# Redesigning a nanobody against ribosomal protein uS19

The target, small ribosomal subunit protein uS19: MSLEIPPEWKNFKYRGKSIDELLNMPMDEFIKLLPSRQRRSLKRGFTDAQRHLLEKVRKYRREGKFNKTIKTHVRNLVILPELIGLKMAVYNGKEFVEFTVTPEMIGHYLGEYSITTKKVEHGEPGLKATRSSLFLAMKG

The starting nanobody, numbered sequentially like the target: EVQLVESGGGLVQAGGSLRLSCAASGSISGILYMGWYRQAPGKQRVVVASISIQGSTYYSNSVKGRFTISRDNAKNTVYLQMNSLKPEDTAVYYCWLETVPPIIYWGQGTQVTVSS

Structure prediction before any mutation:
């Protein structure tokens, strides 16, 4: 079984580089394409938690588990090109928020796609807030 | 159209060596990993070794220290040097290639038989 990847992902460019070019470049060169905060973060190297997440990703890839969601509490990992197309679930303090990594996410942090579950907090609890959250999503 | 062409399999005595190679042909972009899986009779296909486009390697515990994976990016070719072969290494060895986004391509397999 193989995943079908949208053709438009093949045409994607990050700072003028195709996905293939991004994968082939050394990490030192890839870092130069990132905003300064992300660049400094990667220059320090990966934390133990970030390394364990990357190894989990690599294990899922080796096992062909591309349809299985990779759950993590790691929010501060810069999204690398190797993550494109994977299903992630990132903890936001209350629940795991699922998303598929798209090429546009390169250079952003994982936590940016696991938004807080803050509802409209000064109103009713979550039982009554569901429609307002869905209403906002309908615009996007 | 992506095709993987394996070679180097065969019959060898325990303690011997074989070198597998696999060349990828066709138009391929986004290559992240190339490597080798194997399937022994009656068992599931399992990873043996992989190597990323940047040269990072992975080996299953059963082959660490005995097998070496390498790749030639200019030729889109991956190699598996198998030393100190054991009868339990007997299997069909499959070349594979994985892209980003994740799509896996498989070779047809090559038989490796290690006699005691």
């Amino acid at each position: 079984m193989s995943l079908e990847i949208p053709p438009e992902w093949k045409n994607f460019k990050y700072r003028g580089k195709s996905i293939d070019e991004l994968l082939n470049m050394p990490m030192d060169e890839f870092i130069k394409l990132l905003p300064s905060r992300q660049r400094r973060s990667l220059k320090r190297g990966f934390t133990d938690a970030q390394r364990h997440l990357l190894e989990k990703v690599r294990k899922y890839r080796r096992e062909g588990k591309f349809n299985k969601t990779i759950k993590t509490h790691v929010r501060n990992l810069v999204i690398l090109p190797e993550l494109i197309g994977l299903k992630m679930a990132v903890y936001n303090g209350k629940e795991f928020v699922e998303f598929t990594v798209t090429p546009e996410m390169i250079g952003h942090y994982l936590g940016e796609y696991s938004i807080t579950t803050k509802k409209v907090e000064h109103g009713e609890p979550g039982l009554k807030a569901t429609r307002s959250s869905l209403f906002l999503a309908m615009k996007g | 159209e992506v095709q993987l062409v394996e070679s180097g399999g065969g019959l060898v005595q325990a303690g011997g060596s074989l070198r597998l190679s696999c060349a990828a042909s066709g138009s391929i972009s986004g290559i992240l990993y190339m490597g080798w899986y194997r399937q022994a009779p009656g068992k599931q296909r399992v990873v043996v070794a992989s190597i990323s486009i940047q040269g990072s390697t992975y080996y299953s515990n059963s082959v660490k220290g005995r097998f070496t994976i390498s790749r030639d990016n200019a030729k889109n070719t991956v190699y598996l040097q198998m030393n100190s072969l054991k009868p339990e290494d007997t299997a069909v060895y499959y070349c594979w290639l994985e892209t980003v986004p994740p799509i896996i391509y498989w070779g047809q397999g090559t038989q490796v038989t290690v006699s005691s």

All structures and binding effects described here come from prediction, not measurement.

## Round 1: Arg100 and Asp102

Problem: Would arginine in place of Val100 and aspartate in place of Pro102, both in the binder's CDR3, mature affinity?

Solution: No, predicted affinity erodes sharply, and no reliable pose emerges. Val100 lies against the target's Leu23, Glu82 and Ile84, and Pro102 against its Phe66 and Gly85. Charges probably suit these largely nonpolar surfaces poorly. The starting design remains the parent.

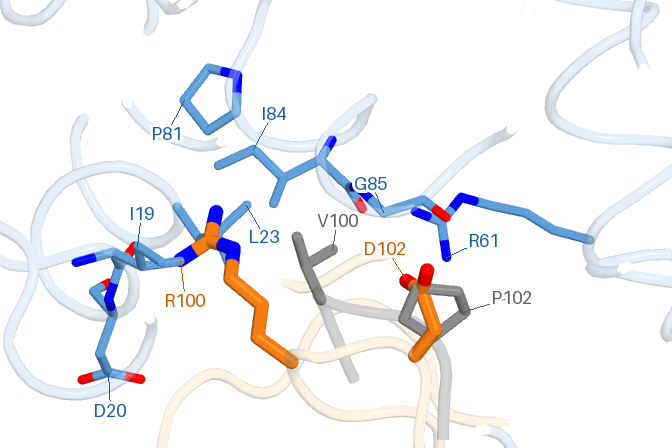
Arg100 and Asp102 near target Leu23, Ile84 and Gly85, with old side chains gray, new ones orange and target residues blue. Dashes in these pictures mark polar contacts in a single prediction; the text goes by what most predictions agree on, which may be fewer bonds.

## Round 2: Leu33, Arg98 and Ser101

Problem: If the parent acquires leucine in place of Tyr33 (CDR1), arginine in place of Glu98 and serine in place of Pro101 (both CDR3), which way does binding move?

Solution: Steeply downward, most likely, with the pose uncertain. Tyr33 only grazes the target, but Glu98 forms a salt bridge with target Arg61, which arginine might repel. Pro101 contacts target Ile5 and Trp9, nonpolar neighbours ill suited to serine. The parent stays.

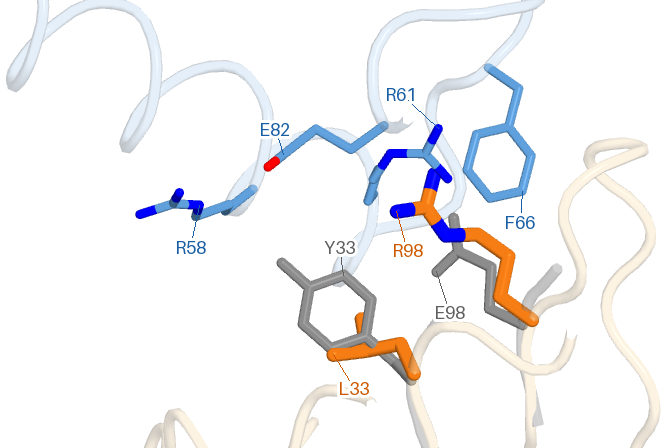
Arg98 and Leu33 with target Arg58, Arg61, Phe66 and Glu82.

## Round 3: Phe30 and Asp58

Problem: Is the target bound less tightly with phenylalanine in place of Gly30 (CDR1) and aspartate in place of Tyr58 (CDR2)?

Solution: Yes, far less tightly in the prediction, which finds no dependable pose. Gly30's backbone hydrogen-bonds to target Asp20, perhaps leaving no room for a ring, while aspartate removes the ring lying against target Arg62. Neither is kept.

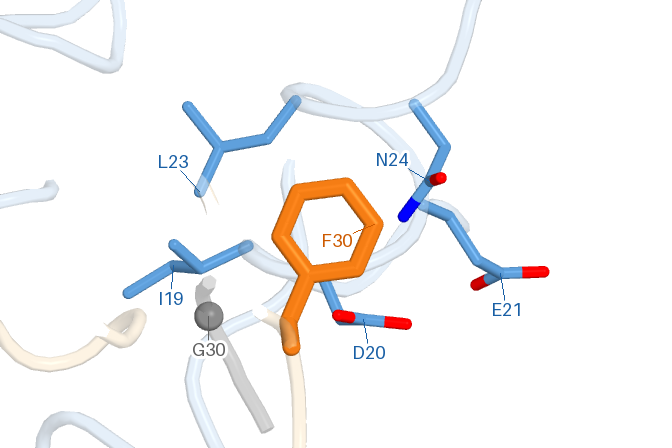
Phe30 with target Ile19, Asp20 and Leu23.

## Round 4: Arg30 and Ile100

Problem: Do arginine in place of Gly30 and isoleucine in place of Val100 improve complementarity?

Solution: No, modelled binding worsens greatly and the placement is unresolved. Arginine could pair with target Asp20, but the loop may need glycine's flexibility. Isoleucine could also crowd the site by target Leu23 and Ile84. The parent stands.

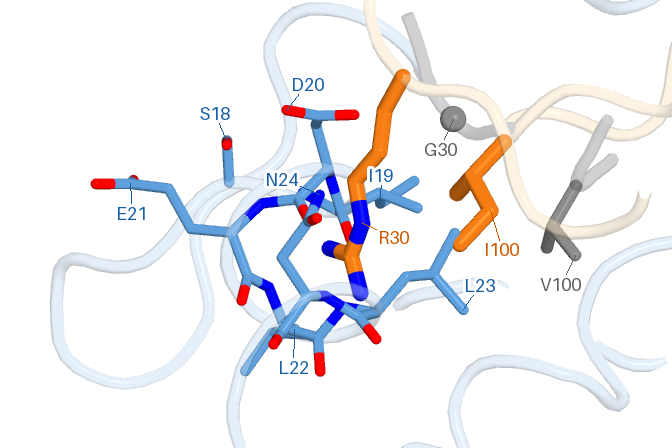
Ile100 and Arg30 with target Ile19, Asp20 and Leu23.

## Round 5: Phe101 and Val104

Problem: Would phenylalanine in place of Pro101 and valine in place of Ile104, both in CDR3, mature affinity?

Solution: Yes, predicted affinity matures, and this becomes the parent. Phe101 keeps proline's contacts with target Ile5 and Trp9 and reaches Ile19, plausibly filling that hydrophobic patch better. Val104 still meets target Phe66. Elsewhere, binder Ser29 gains a hydrogen bond to target Asp20, and the Val100 backbone gains one to target Arg61. Binder Gln54 trades its hydrogen bond with target Asn24 for packing.

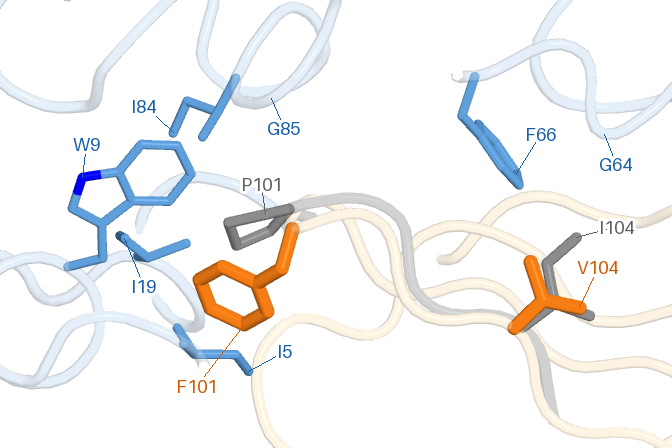
Phe101 and Val104 with target Ile5, Trp9, Ile19 and Phe66.

## Round 6: Thr53 and Phe58

Problem: With threonine in place of Ile53 and phenylalanine in place of Tyr58, both in CDR2, which way does binding move?

Solution: Downward, most likely. Thr53 hydrogen-bonds to the backbone of target Leu23 but gives up isoleucine's packing against Leu23 and Asn24. Binder Gln54 also stops packing against Asn24, while Phe58 still meets target Arg62. The new bond may not repay the lost packing. The parent stays.

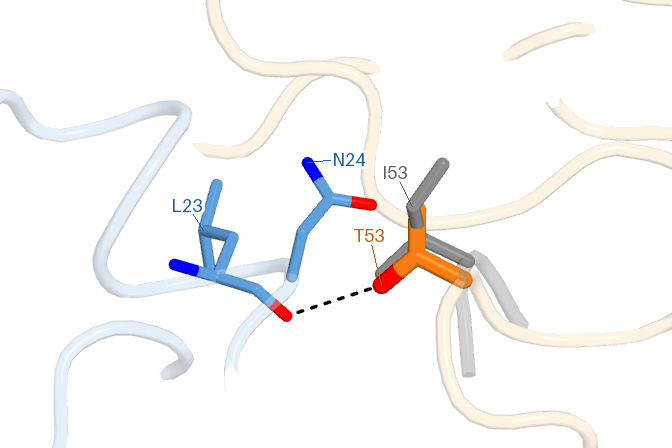
Thr53 with target Leu23 and Asn24.

## Round 7: Ser31 and Tyr101

Problem: Is the target bound less tightly with serine in place of Ile31 (CDR1) and tyrosine in place of Phe101?

Solution: Yes, expected binding is much weaker, without a trustworthy pose. Tyrosine may bury a hydroxyl among the target's Ile5, Trp9 and Ile19. Ile31 only brushes target Asp20 and Leu23, but could support its own loop. Both replacements are dropped.

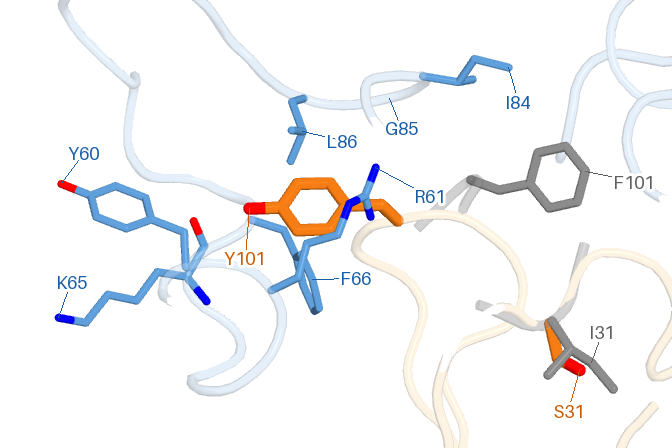
Tyr101 and Ser31, shown with target Arg61, Phe66 and Ile84.

## Round 8: Leu101 and Ala104

Problem: Do leucine in place of Phe101 and alanine in place of Val104 improve complementarity?

Solution: No, computed binding worsens markedly and the pose is in doubt. Both side chains stay nonpolar but shrink, possibly loosening the fit against target Trp9 and Phe66, respectively. The parent is unchanged.

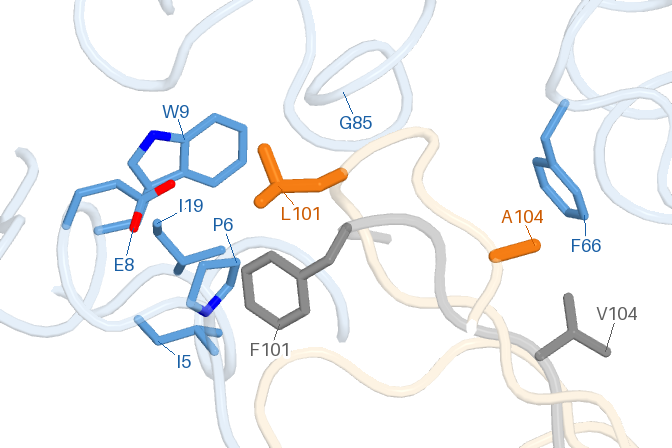
Leu101 and Ala104 with target Ile5, Trp9, Ile19 and Phe66.

## Round 9: Tyr29, Trp98 and Asp100

Problem: Would tyrosine in place of Ser29 (CDR1), tryptophan in place of Glu98 and aspartate in place of Val100 mature affinity?

Solution: No, predicted affinity erodes severely, leaving no settled pose. Tryptophan cannot keep the salt bridge to target Arg61, aspartate brings like charge toward target Glu82, and tyrosine may disturb serine's bond to target Asp20. Any could contribute, and none is kept.

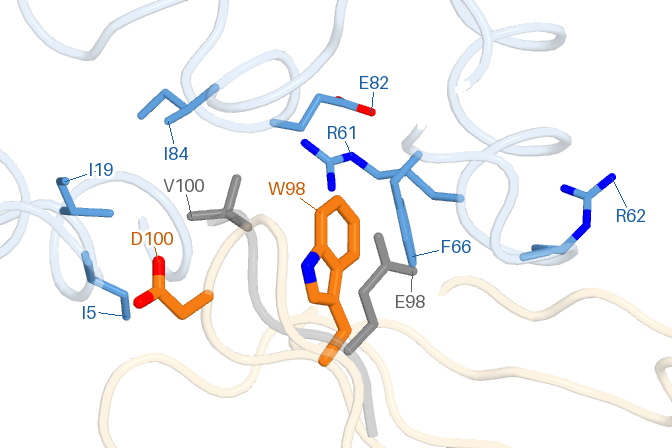
Asp100 and Trp98 with target Arg61, Phe66, Glu82 and Ile84.

## Round 10: Asp98 and Leu100

Problem: With aspartate in place of Glu98 and leucine in place of Val100, which way does binding move?

Solution: Far downward, most likely, with no convincing pose. Both replacements preserve chemistry but alter shape: aspartate may fall short of target Arg61, and leucine may fit poorly between target Leu23 and Ile84. The parent stays.

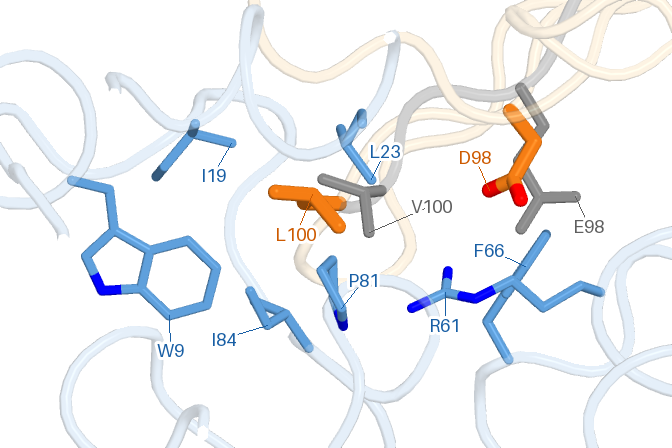
Leu100 and Asp98 with target Leu23, Arg61 and Ile84.

## Round 11: Arg29, Asp30 and Pro58

Problem: Is the target bound less tightly with arginine in place of Ser29, aspartate in place of Gly30 and proline in place of Tyr58?

Solution: Yes, much less tightly by prediction, and the pose is unclear. Hydrogen bonds from Ser29 and Gly30 to target Asp20 are at stake, and aspartate may repel that residue. Proline removes the ring beside target Arg62 and could distort the backbone. All are discarded.

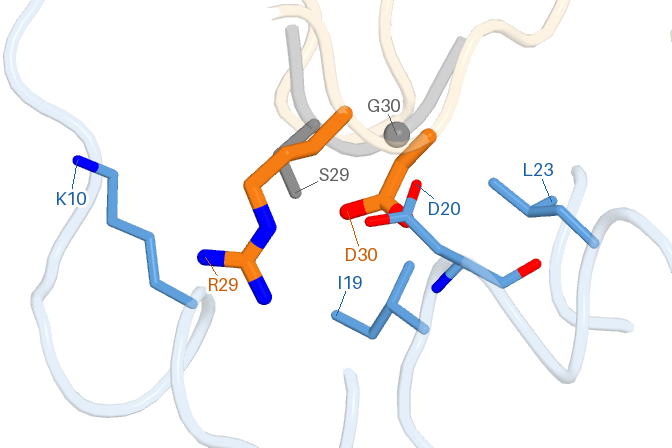
Asp30 and Arg29 with target Lys10, Ile19 and Asp20.

## Round 12: Phe29, Thr53 and Gln98

Problem: Do phenylalanine in place of Ser29, threonine in place of Ile53 and glutamine in place of Glu98 improve complementarity?

Solution: Yes, modelled binding improves, giving a new parent. Phe29 exchanges serine's hydrogen bond for packing against the target's Ile5, Trp9, Lys10, Ile19 and Asp20. Thr53 trades packing on target Leu23 for a bond to its backbone, still touching Asn24. Gln98 replaces the salt bridge with hydrogen bonds to target Arg61's side chain and backbone.

Binder Phe101 loses contact with target Ile19, and binder Gln54 its packing on target Asn24. Phe29's broad contact is a plausible source of the gain, but no replacement is isolated.

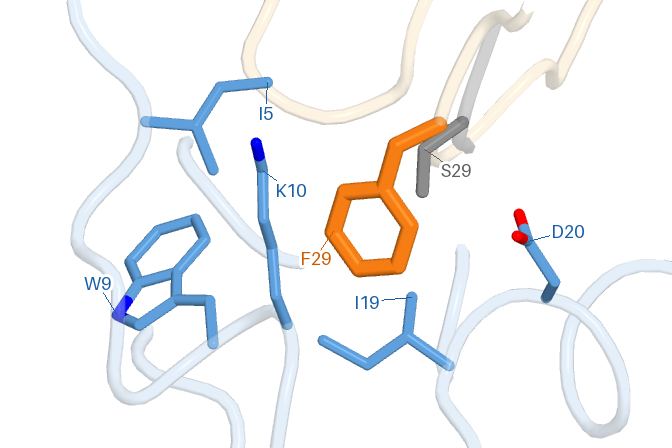
Phe29 with target Ile5, Trp9, Lys10, Ile19 and Asp20.

## Round 13: Asn32 and Lys53

Problem: Would asparagine in place of Leu32 (CDR1) and lysine in place of Thr53 mature affinity?

Solution: No, predicted affinity drops heavily and no firm pose appears. Asparagine removes a nonpolar surface resting on target Arg61 and Glu82, and lysine probably cannot reproduce threonine's short-range bond to target Leu23. The parent stands.

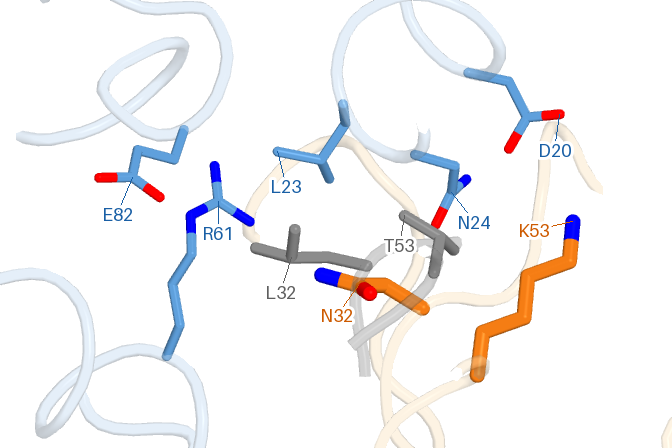
Asn32 and Lys53 with target Leu23, Asn24, Arg61 and Glu82.

## Round 14: Leu33 and His58

Problem: With leucine in place of Tyr33 and histidine in place of Tyr58, which way does binding move?

Solution: Probably nowhere; it stays about flat. Leu33 only skims target Arg61, where tyrosine packs in this parent, while His58 keeps contact with target Arg62 and adds a hydrogen bond. The effects may cancel, or both may be small. Neither is kept.

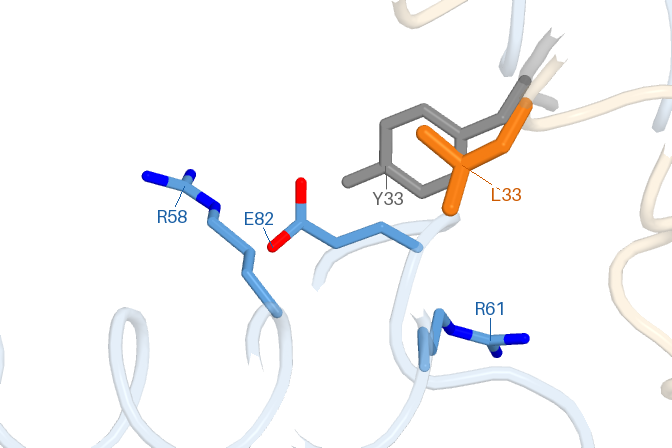
Leu33 with target Arg58, Arg61 and Glu82.

## Round 15: Thr56 and Phe58

Problem: Is the target bound less tightly with threonine in place of Ser56 (CDR2) and phenylalanine in place of Tyr58?

Solution: No, more tightly according to the prediction, and both carry forward. Ser56 has no stable contact, whereas Thr56 packs against target Arg58, perhaps through its extra methyl group. Phe58 rests on target Arg62 as tyrosine does, suggesting the hydroxyl is dispensable.

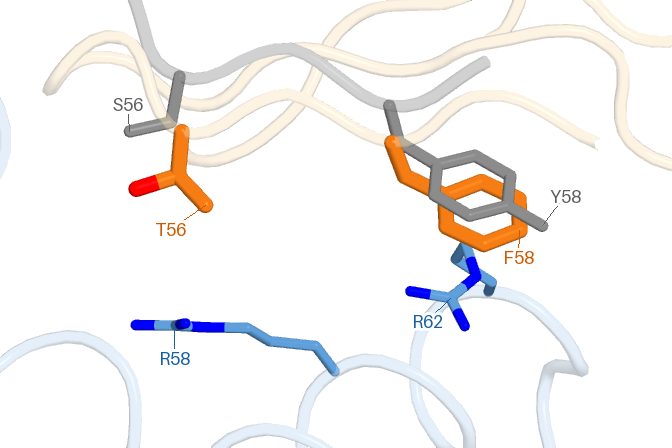
Phe58 and Thr56 with target Arg58 and Arg62.

## Round 16: Trp32 and Ile33

Problem: Do tryptophan in place of Leu32 and isoleucine in place of Tyr33 improve complementarity?

Solution: No, computed binding is far worse, with no credible pose. Both original residues lie against target Arg61, and Leu32 also meets target Glu82. Since leucine is tolerated at 33 in round 14, tryptophan's bulk or isoleucine's branching seems likelier to matter than the lost tyrosine ring. The parent stays.

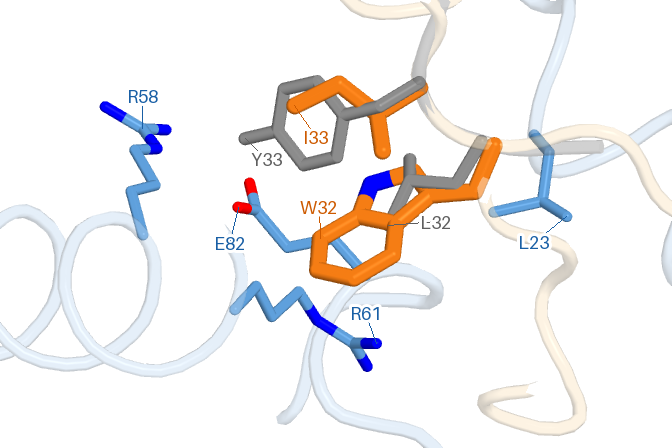
Trp32 and Ile33 with target Leu23, Arg61 and Glu82.

## Round 17: Leu54 and Tyr96

Problem: Would leucine in place of Gln54 (CDR2) and tyrosine in place of Trp96 (CDR3) mature affinity?

Solution: No, predicted affinity erodes greatly and the pose is undetermined. Leucine cannot make glutamine's hydrogen bond to the backbone of target Met25. Trp96 hardly reaches target Arg61 and Arg62, so contacts say little about its role. Neither is kept.

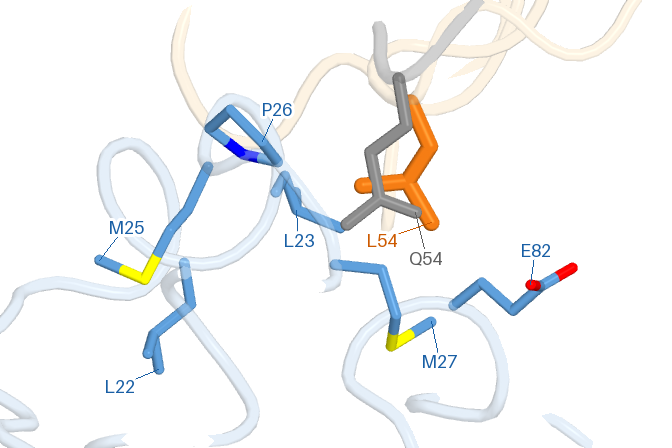
Leu54 with target Leu23, Met25 and Pro26.

## What the target favors

The best design comes from round 15 and carries Phe29, Thr53, Thr56, Phe58, Gln98, Phe101 and Val104. It is predicted to bind far better than the start, with a confidently modelled interface.

Its sequence: EVQLVESGGGLVQAGGSLRLSCAASGSIFGILYMGWYRQAPGKQRVVVASISTQGTTFYSNSVKGRFTISRDNAKNTVYLQMNSLKPEDTAVYYCWLQTVFPIVYWGQGTQVTVSS

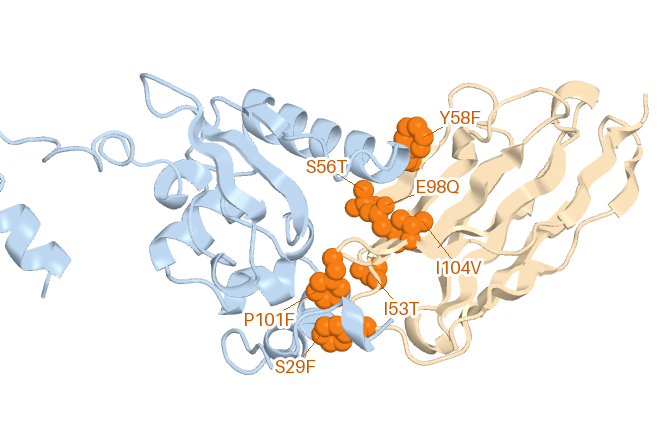
The final complex, with the target pale blue, the binder pale orange and side chains that differ from the start as orange spheres.

The predictions favor nonpolar cover for the target's hydrophobic surfaces: binder Phe29 and Phe101 over Ile5, Trp9 and Ile19, Val100 against Leu23 and Ile84, and Pro102 and Val104 against Phe66.

Around the target's Arg58, Arg61 and Arg62, they favor packing and hydrogen bonds, with no salt bridge required. The binder supplies Thr56, Leu32, Tyr33, Gln98 and a ring at 58, while its framework Tyr37 bonds to Arg62's backbone. Binder Thr53 and Gln54 bond to the backbones of target Leu23 and Met25, though Thr53's own benefit is uncertain.

The predictions argue against replacing binder Gly30, Leu32 or Val100, putting charge on the hydrophobic contacts, or shrinking or hydroxylating Phe101. Because every round changes several residues, these cautions are inferred from combinations.